Biochemist: How does this 79-residue minibinder sit on its target, a phage-related protein from Pseudomonadota?

Starting design: QEKEIHYTKEQKKRVIELEKEAKEALKKKDYRGAIIAYAELINIANDAGDNPGAYAAKRAQAMSKVLNPKEGVIAFLMN

Target: MKKLQAKFYRTQGGIEPAREFLKELDPLDRKTVGADVATVEFGWPVGMPTCRPLGNGLWEVRSRISNGRIVRVIFCIADEAMVLLHGFVKKSQKTPKTDLDLAKSRKKEMEK

Computed backbone of the complex, before any changes:
Amino acid sequence: MKKLQAKFYRTQGGIEPAREFLKELDPLDRKTVGADVATVEFGWPVGMPTCRPLGNGLWEVRSRISNGRIVRVIFCIADEAMVLLHGFVKKSQKTPKTDLDLAKSRKKEMEK
Amino acid sequence: QEKEIHYTKEQKKRVIELEKEAKEALKKKDYRGAIIAYAELINIANDAGDNPGAYAAKRAQAMSKVLNPKEGVIAFLMN
């Protein structure tokens, strides 16, 4: 039985930004991300390095994909949903301020 | 850039423990436990610069026993 169910955050205009980002990945890379997201669904709470807490009710799940790249997906938890707010590829160890701020904004918008 | 495979002594000990945990979980049909153990093994292999492919395949096999997503995020990502 899953602990959480993953959902995409949707803007008021009907766009699901994390979905659009993940859509651009090659199929095998998307499947790797899917396996990591499903691991969080089943195993929540899941610690480092699979999930990193970012503060303010935000978390990051990381996937190592092809060509040494790391996909990062920032999510929040609402009820029993893991709501995927923002996906990006960065090599830096810390989550960039711009990506974190975008996720914070989306979480606030979702909670209205 | 070529990277050497290097497991620390602590990682080697942890790998042995996790492989045992995953094997025992599968014997008990505890697929959630197996998924979690293989996920940690994948992380250790990646950190050591090793290929996590064998562990990734075993995680996928365990997932197939408990996942049959017809719609939603996981279906989109894995199908």

Structural biologist: Every structure and outcome here is a computed prediction, with no assay behind it. The binder's second helix lies across target Thr39, Phe42, Gly43 and Pro49. From the third, Arg59 forms a salt bridge with target Asp36, while Met63 covers target Ala35, Ala38 and Thr39. Loop residue Leu67 meets target Phe42, and the fourth helix spreads hydrophobic side chains from the target's Ala6–Phe8 strand to its helical surface around Leu22 and Gly34.

Biochemist: How do you rate changing the binder's isoleucine 74 to serine?

Structural biologist: Beneficial, the prediction says. In the fourth helix, Ile74 rests against target Val37, Ala38 and Glu41. Serine keeps the first two contacts and hydrogen bonds to Glu41, although binder Phe76 loses target Arg30. A hydroxyl probably suits the carboxylate better than a hydrocarbon does. This becomes the working design.

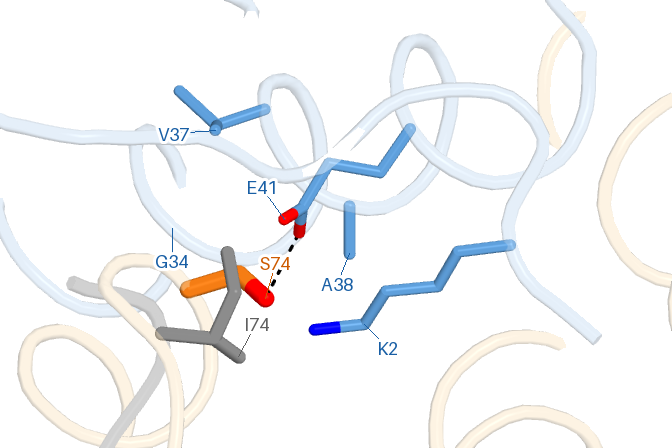
Isoleucine 74 to serine near target Val37, Ala38 and Glu41, with the old side chain gray, the new one orange and target residues blue. Each close-up shows one of several predicted models, with close polar atoms joined by dashes; the text counts only contacts that most of the models share.

Biochemist: Does it hurt or help to change arginine 59 to glutamate, leucine 67 to lysine and leucine 77 to tyrosine?

Structural biologist: It hurts predicted binding badly, and no reliable pose emerges. Glutamate would put a negative charge beside target Asp36, lysine a charge against target Phe42, and tyrosine extra bulk near target Leu22 and Gly34. Any could be responsible.

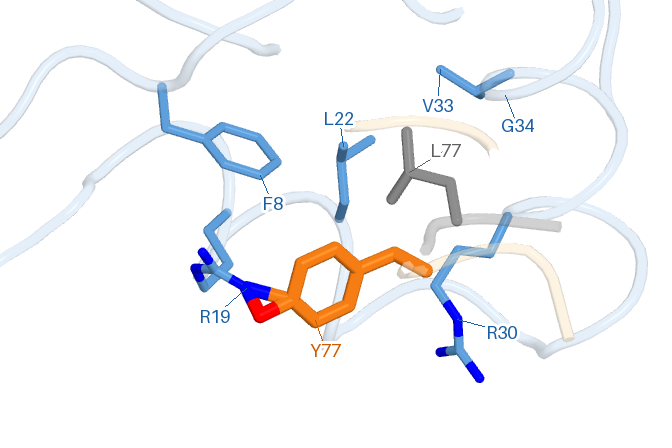
Leucine 77 to tyrosine near target Leu22, Arg30 and Gly34.

Biochemist: With arginine 32 to threonine, isoleucine 36 to alanine and alanine 39 to glycine, is the binder less sticky?

Structural biologist: Yes, it is predicted to be far less sticky, and its placement is uncertain. These second-helix residues cover target Phe42, Gly43 and Thr39, respectively. Shrinking them all presumably removes packing, and glycine may also loosen the helix.

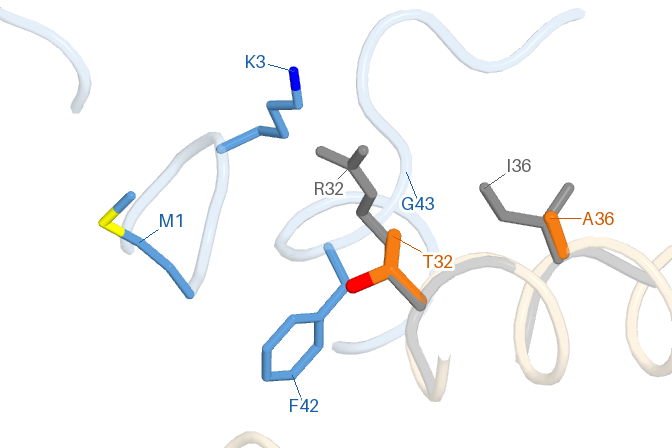
Arginine 32 to threonine and isoleucine 36 to alanine, laid onto the earlier pose near target Phe42 and Gly43.

Biochemist: How would arginine 59 to lysine, leucine 67 to phenylalanine and leucine 77 to isoleucine affect the interaction?

Structural biologist: They are expected to weaken it greatly, leaving no dependable pose. Charge and hydrophobic character survive, so shape may matter. Lysine lacks the guanidinium group that can engage target Asp36 and Thr39 together, and isoleucine branches nearer the backbone, but this candidate cannot separate the causes.

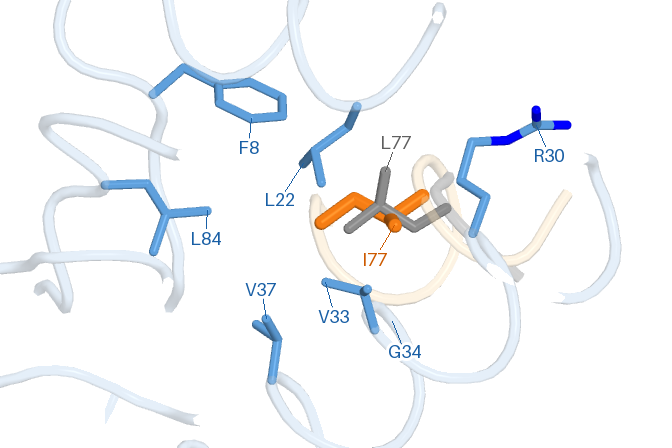
Leucine 77 to isoleucine among target Leu22, Arg30, Val33 and Gly34.

Biochemist: Does methionine 63 to phenylalanine favor binding or disfavor it?

Structural biologist: Neither, it seems from the prediction. The ring keeps target Ala35 and Ala38 and adds Thr39 and Phe42, but binder Ile35 loses its own contact with Phe42. Gain and loss may cancel, and the working design keeps methionine.

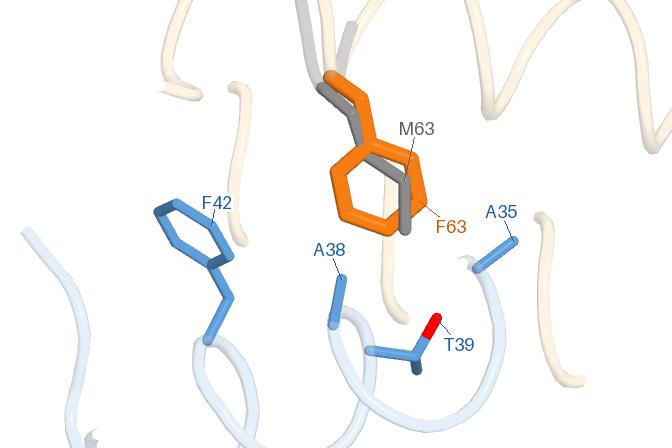
Methionine 63 to phenylalanine beside target Ala35, Ala38, Thr39 and Phe42.

Biochemist: Rate arginine 59 to glycine, leucine 67 to asparagine and methionine 78 to histidine.

Structural biologist: Very harmful, as computed, with no trustworthy pose. Glycine cannot form the salt bridge to target Asp36. More polar side chains also replace the leucine on target Phe42 and the methionine along target Lys31, Gly34 and Ala35, plausibly costing hydrophobic packing.

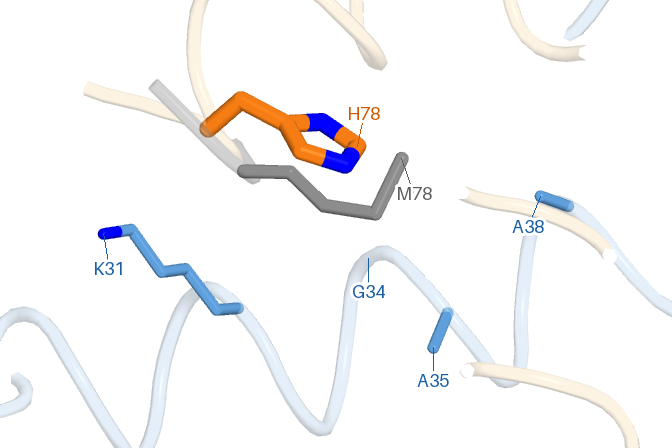
Methionine 78 to histidine near target Lys31, Gly34 and Ala35.

Biochemist: Say whether leucine 67 to tryptophan hurts or helps.

Structural biologist: It hurts, in the prediction. The larger loop residue keeps target Phe42 and reaches Lys2 and Ala38, and other contacts appear elsewhere, while binder Ser74 loses target Ala38. The contacts don't readily explain the decline.

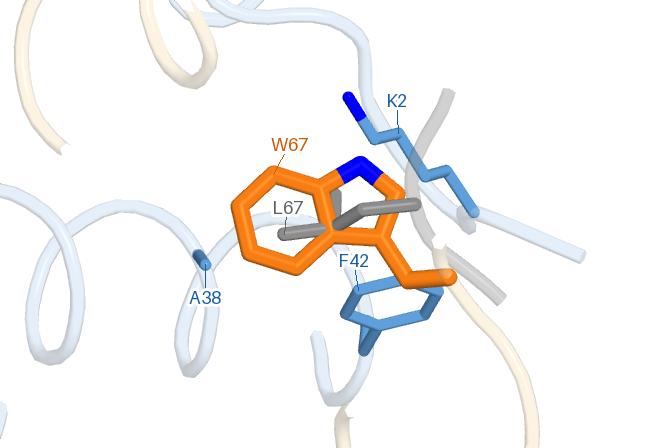
Leucine 67 to tryptophan beside target Lys2, Ala38 and Phe42.

Biochemist: Does leucine 67 to phenylalanine alone make the binder less sticky?

Structural biologist: Yes, less sticky as modelled. Either residue touches only target Phe42, so the ring gains no new partner. Leucine's shape may simply fit these surroundings better.

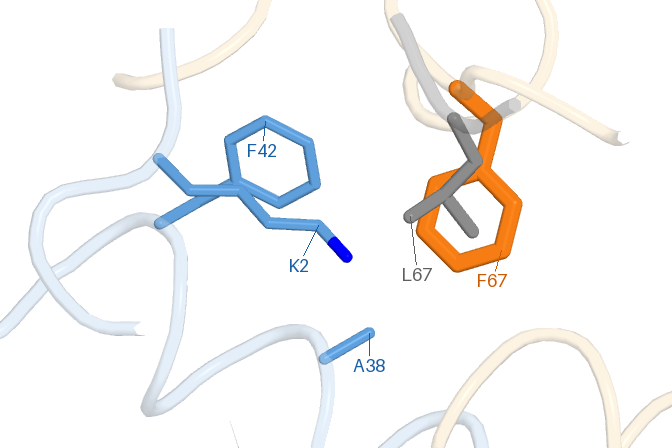
Leucine 67 to phenylalanine beside target Lys2, Ala38 and Phe42.

Biochemist: What would arginine 32 to valine do to the interaction?

Structural biologist: It is predicted to weaken it sharply, and the binder cannot be placed with confidence. Arg32 leans on target Phe42 but sits near the like charge of target Lys3. Removing that repulsion seems insufficient, and the reason for so large a loss is unclear.

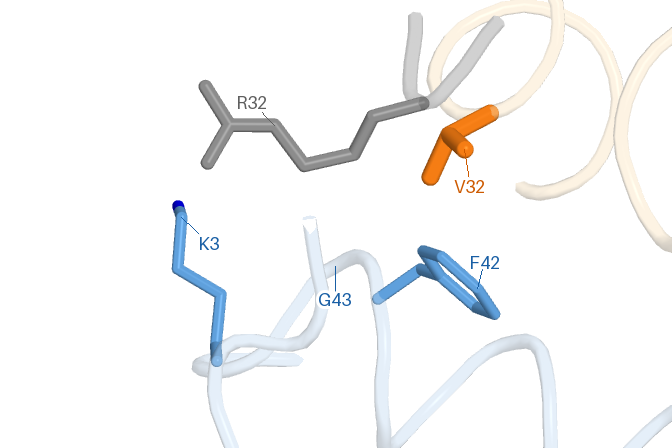
Arginine 32 to valine near target Lys3, Phe42 and Gly43.

Biochemist: Is binding favored or disfavored by isoleucine 36 to leucine with leucine 67 to tryptophan?

Structural biologist: Disfavored, by the prediction. Leu36 still covers target Gly43 and Trp67 adds target Ala38, but binder Ala39 and Ser74 lose target Thr39 and Ala38, respectively. Tryptophan alone also does worse in this working design, so it may account for the decline.

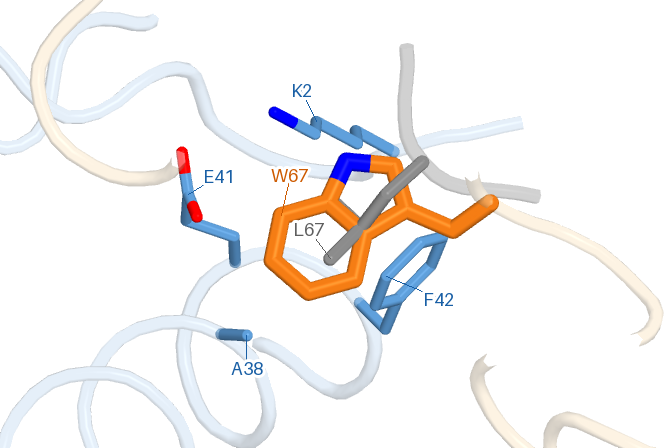
Leucine 67 to tryptophan near target Ala38, Glu41 and Phe42.

Biochemist: How do you rate arginine 32 to valine together with asparagine 43 to histidine?

Structural biologist: Beneficial, as predicted binding goes. Val32 touches target Phe42 without putting a charge near Lys3. His43 gives up a hydrogen bond to target Thr50 but stays on Pro49, where binder Glu40 joins it. Since valine alone fares so poorly, histidine makes the difference in this pairing, perhaps by fitting its ring against the proline. Both changes enter the working design.

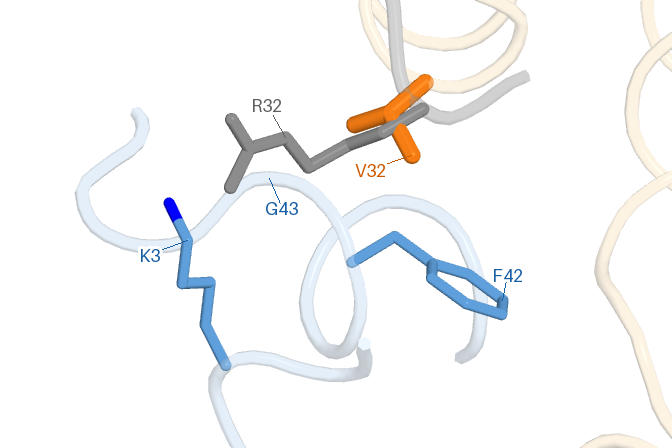
Arginine 32 to valine beside target Lys3, Phe42 and Gly43.

Biochemist: Do leucine 67 to isoleucine and leucine 77 to aspartate hurt or help?

Structural biologist: They hurt computed binding severely. Ile67 retains target Phe42, but Asp77 holds none of leucine's contacts with target Leu22, Arg30 and Gly34. The binder shifts, and its Val73 leaves the target strand. A new salt bridge from binder Asp47 to target Arg62 apparently cannot compensate.

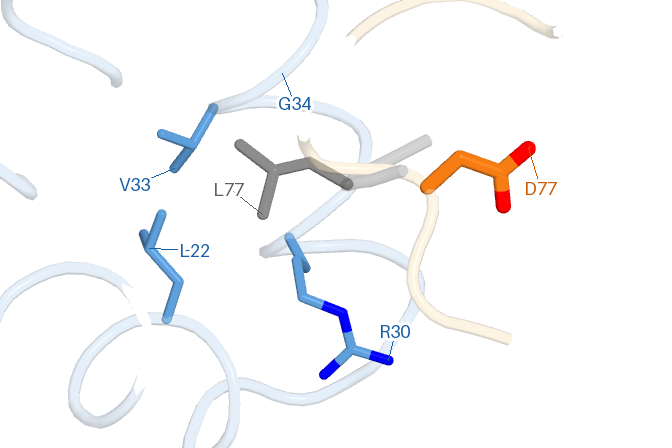
Leucine 77 to aspartate near target Leu22, Arg30, Val33 and Gly34.

Biochemist: With proline 52 to serine, methionine 63 to phenylalanine and leucine 67 to tryptophan, does the binder become less sticky?

Structural biologist: No, it is predicted to become stickier. Both rings meet target Ala38 and Phe42. Binder Ser74 trades packing on target Val37 and Ala38 for a hydrogen bond to Lys2, and binder Phe76 gains target Phe8 and Leu22. Ser52, in a loop, makes no lasting contact. Neither ring helps singly in the earlier working design, so the gain may reflect their pairing, the serine or the altered background. All three changes are carried forward.

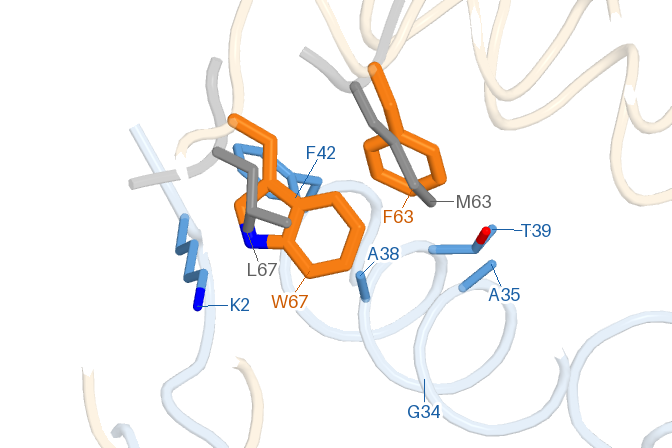
Methionine 63 to phenylalanine and leucine 67 to tryptophan around target Ala35, Ala38, Thr39 and Phe42.

Biochemist: How would valine 32 to lysine and histidine 43 to aspartate alter the interaction?

Structural biologist: They would greatly weaken it, the prediction says. The new residues still touch target Phe42 and Pro49, respectively, so contacts alone don't explain it. Lysine may restore repulsion near target Lys3, and aspartate may be costly to shield from water against a proline.

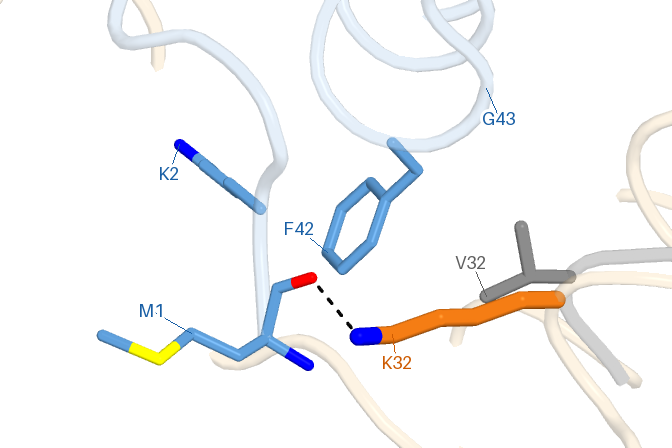
Valine 32 to lysine near target Met1, Lys2, Phe42 and Gly43.

Biochemist: Do lysine 9 to proline and proline 69 to alanine favor binding or disfavor it?

Structural biologist: They disfavor it, as modelled. Neither position steadily touches the target, yet fourth-helix contacts rearrange, with binder Phe76 losing target Leu22 and Arg30. The effect may be indirect: proline can disrupt the first helix, and alanine can slacken the loop before the fourth.

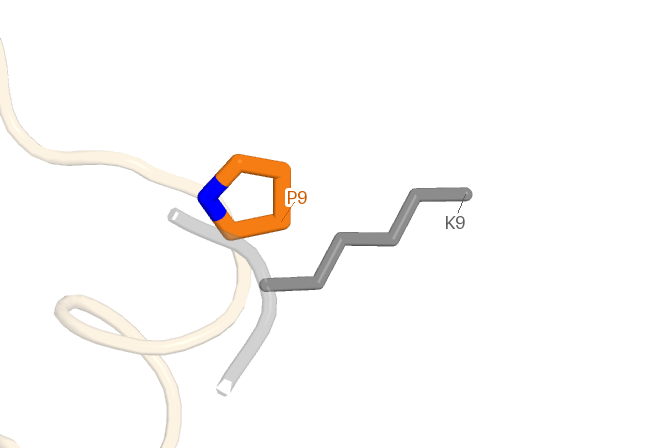
Lysine 9 to proline, with no target residue near enough to draw.

Biochemist: Rate asparagine 46 to alanine, phenylalanine 76 to threonine and leucine 77 to alanine.

Structural biologist: Harmful, on the prediction. Ala46 keeps target Arg64, but Thr76 only grazes target Arg19, where phenylalanine spans Phe8, Arg19, Leu22, Lys23 and Arg30. Ala77 scarcely reaches target Leu22 and Arg30. The lost packing probably outweighs new hydrogen bonds from binder His43 to target Arg62 and Arg64.

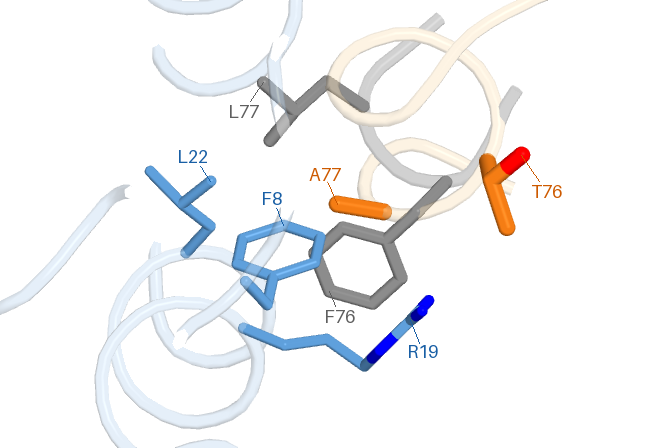
Leucine 77 to alanine and phenylalanine 76 to threonine near target Phe8, Arg19 and Leu22, with the old binder laid onto the new pose.

Biochemist: Does leucine 77 to aspartate by itself hurt or help?

Structural biologist: It hurts predicted binding greatly. Leucine's packing against target Leu22, Val33 and Gly34 disappears, along with its backbone hydrogen bond to Lys31. Again the binder moves and its Val73 comes off the strand. This largely nonpolar patch seems to suit a short, charged side chain poorly.

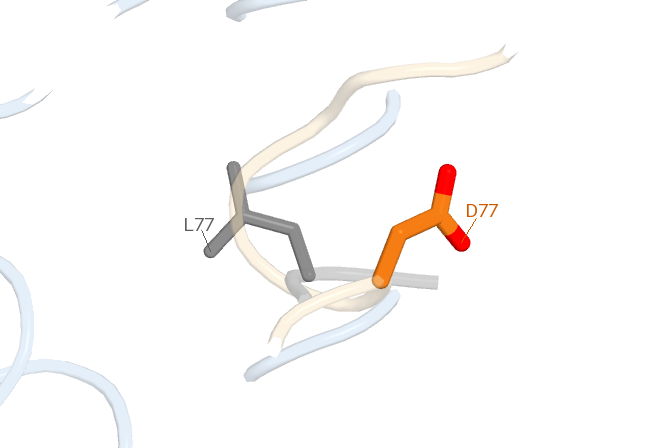
Leucine 77 to aspartate, with the old binder laid onto the new pose and no target residue near enough to draw.

Biochemist: Which candidate is best overall?

Structural biologist: The one carrying Val32, His43, Ser52, Phe63, Trp67 and Ser74. Its predicted binding is far better than the starting design's, and its interface is modelled with confidence.

Final design: QEKEIHYTKEQKKRVIELEKEAKEALKKKDYVGAIIAYAELIHIANDAGDNSGAYAAKRAQAFSKVWNPKEGVSAFLMN

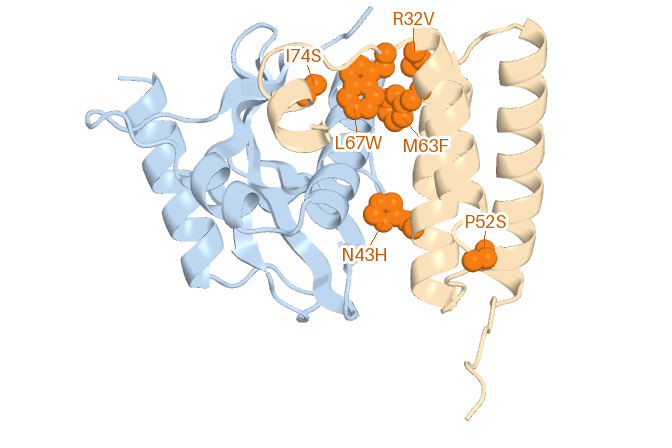
The whole final complex, with the target pale blue, the binder pale orange and side chains that differ from the start as orange spheres.

Biochemist: So what does this target want from a binder?

Structural biologist: The predictions favor hydrophobic cover around target Ala38 and Phe42, supplied by binder Val32, Phe63, Val66 and Trp67. Context matters: Val32 is favored alongside His43 on target Pro49, and the two aromatic residues as a set with Ser52. In the fourth helix, they favor a small polar residue at 74, with Val73 on the target strand and large hydrophobic side chains at 76 and 77 around target Leu22. Binder Arg59, paired with target Asp36, looks worth keeping, though it is never changed alone.

They most clearly disfavor aspartate at binder position 77. They also argue against trimming 32, 36 and 39 together, shrinking 76 and 77 together, pairing Lys32 with Asp43, and assuming that proline changes away from the interface are harmless.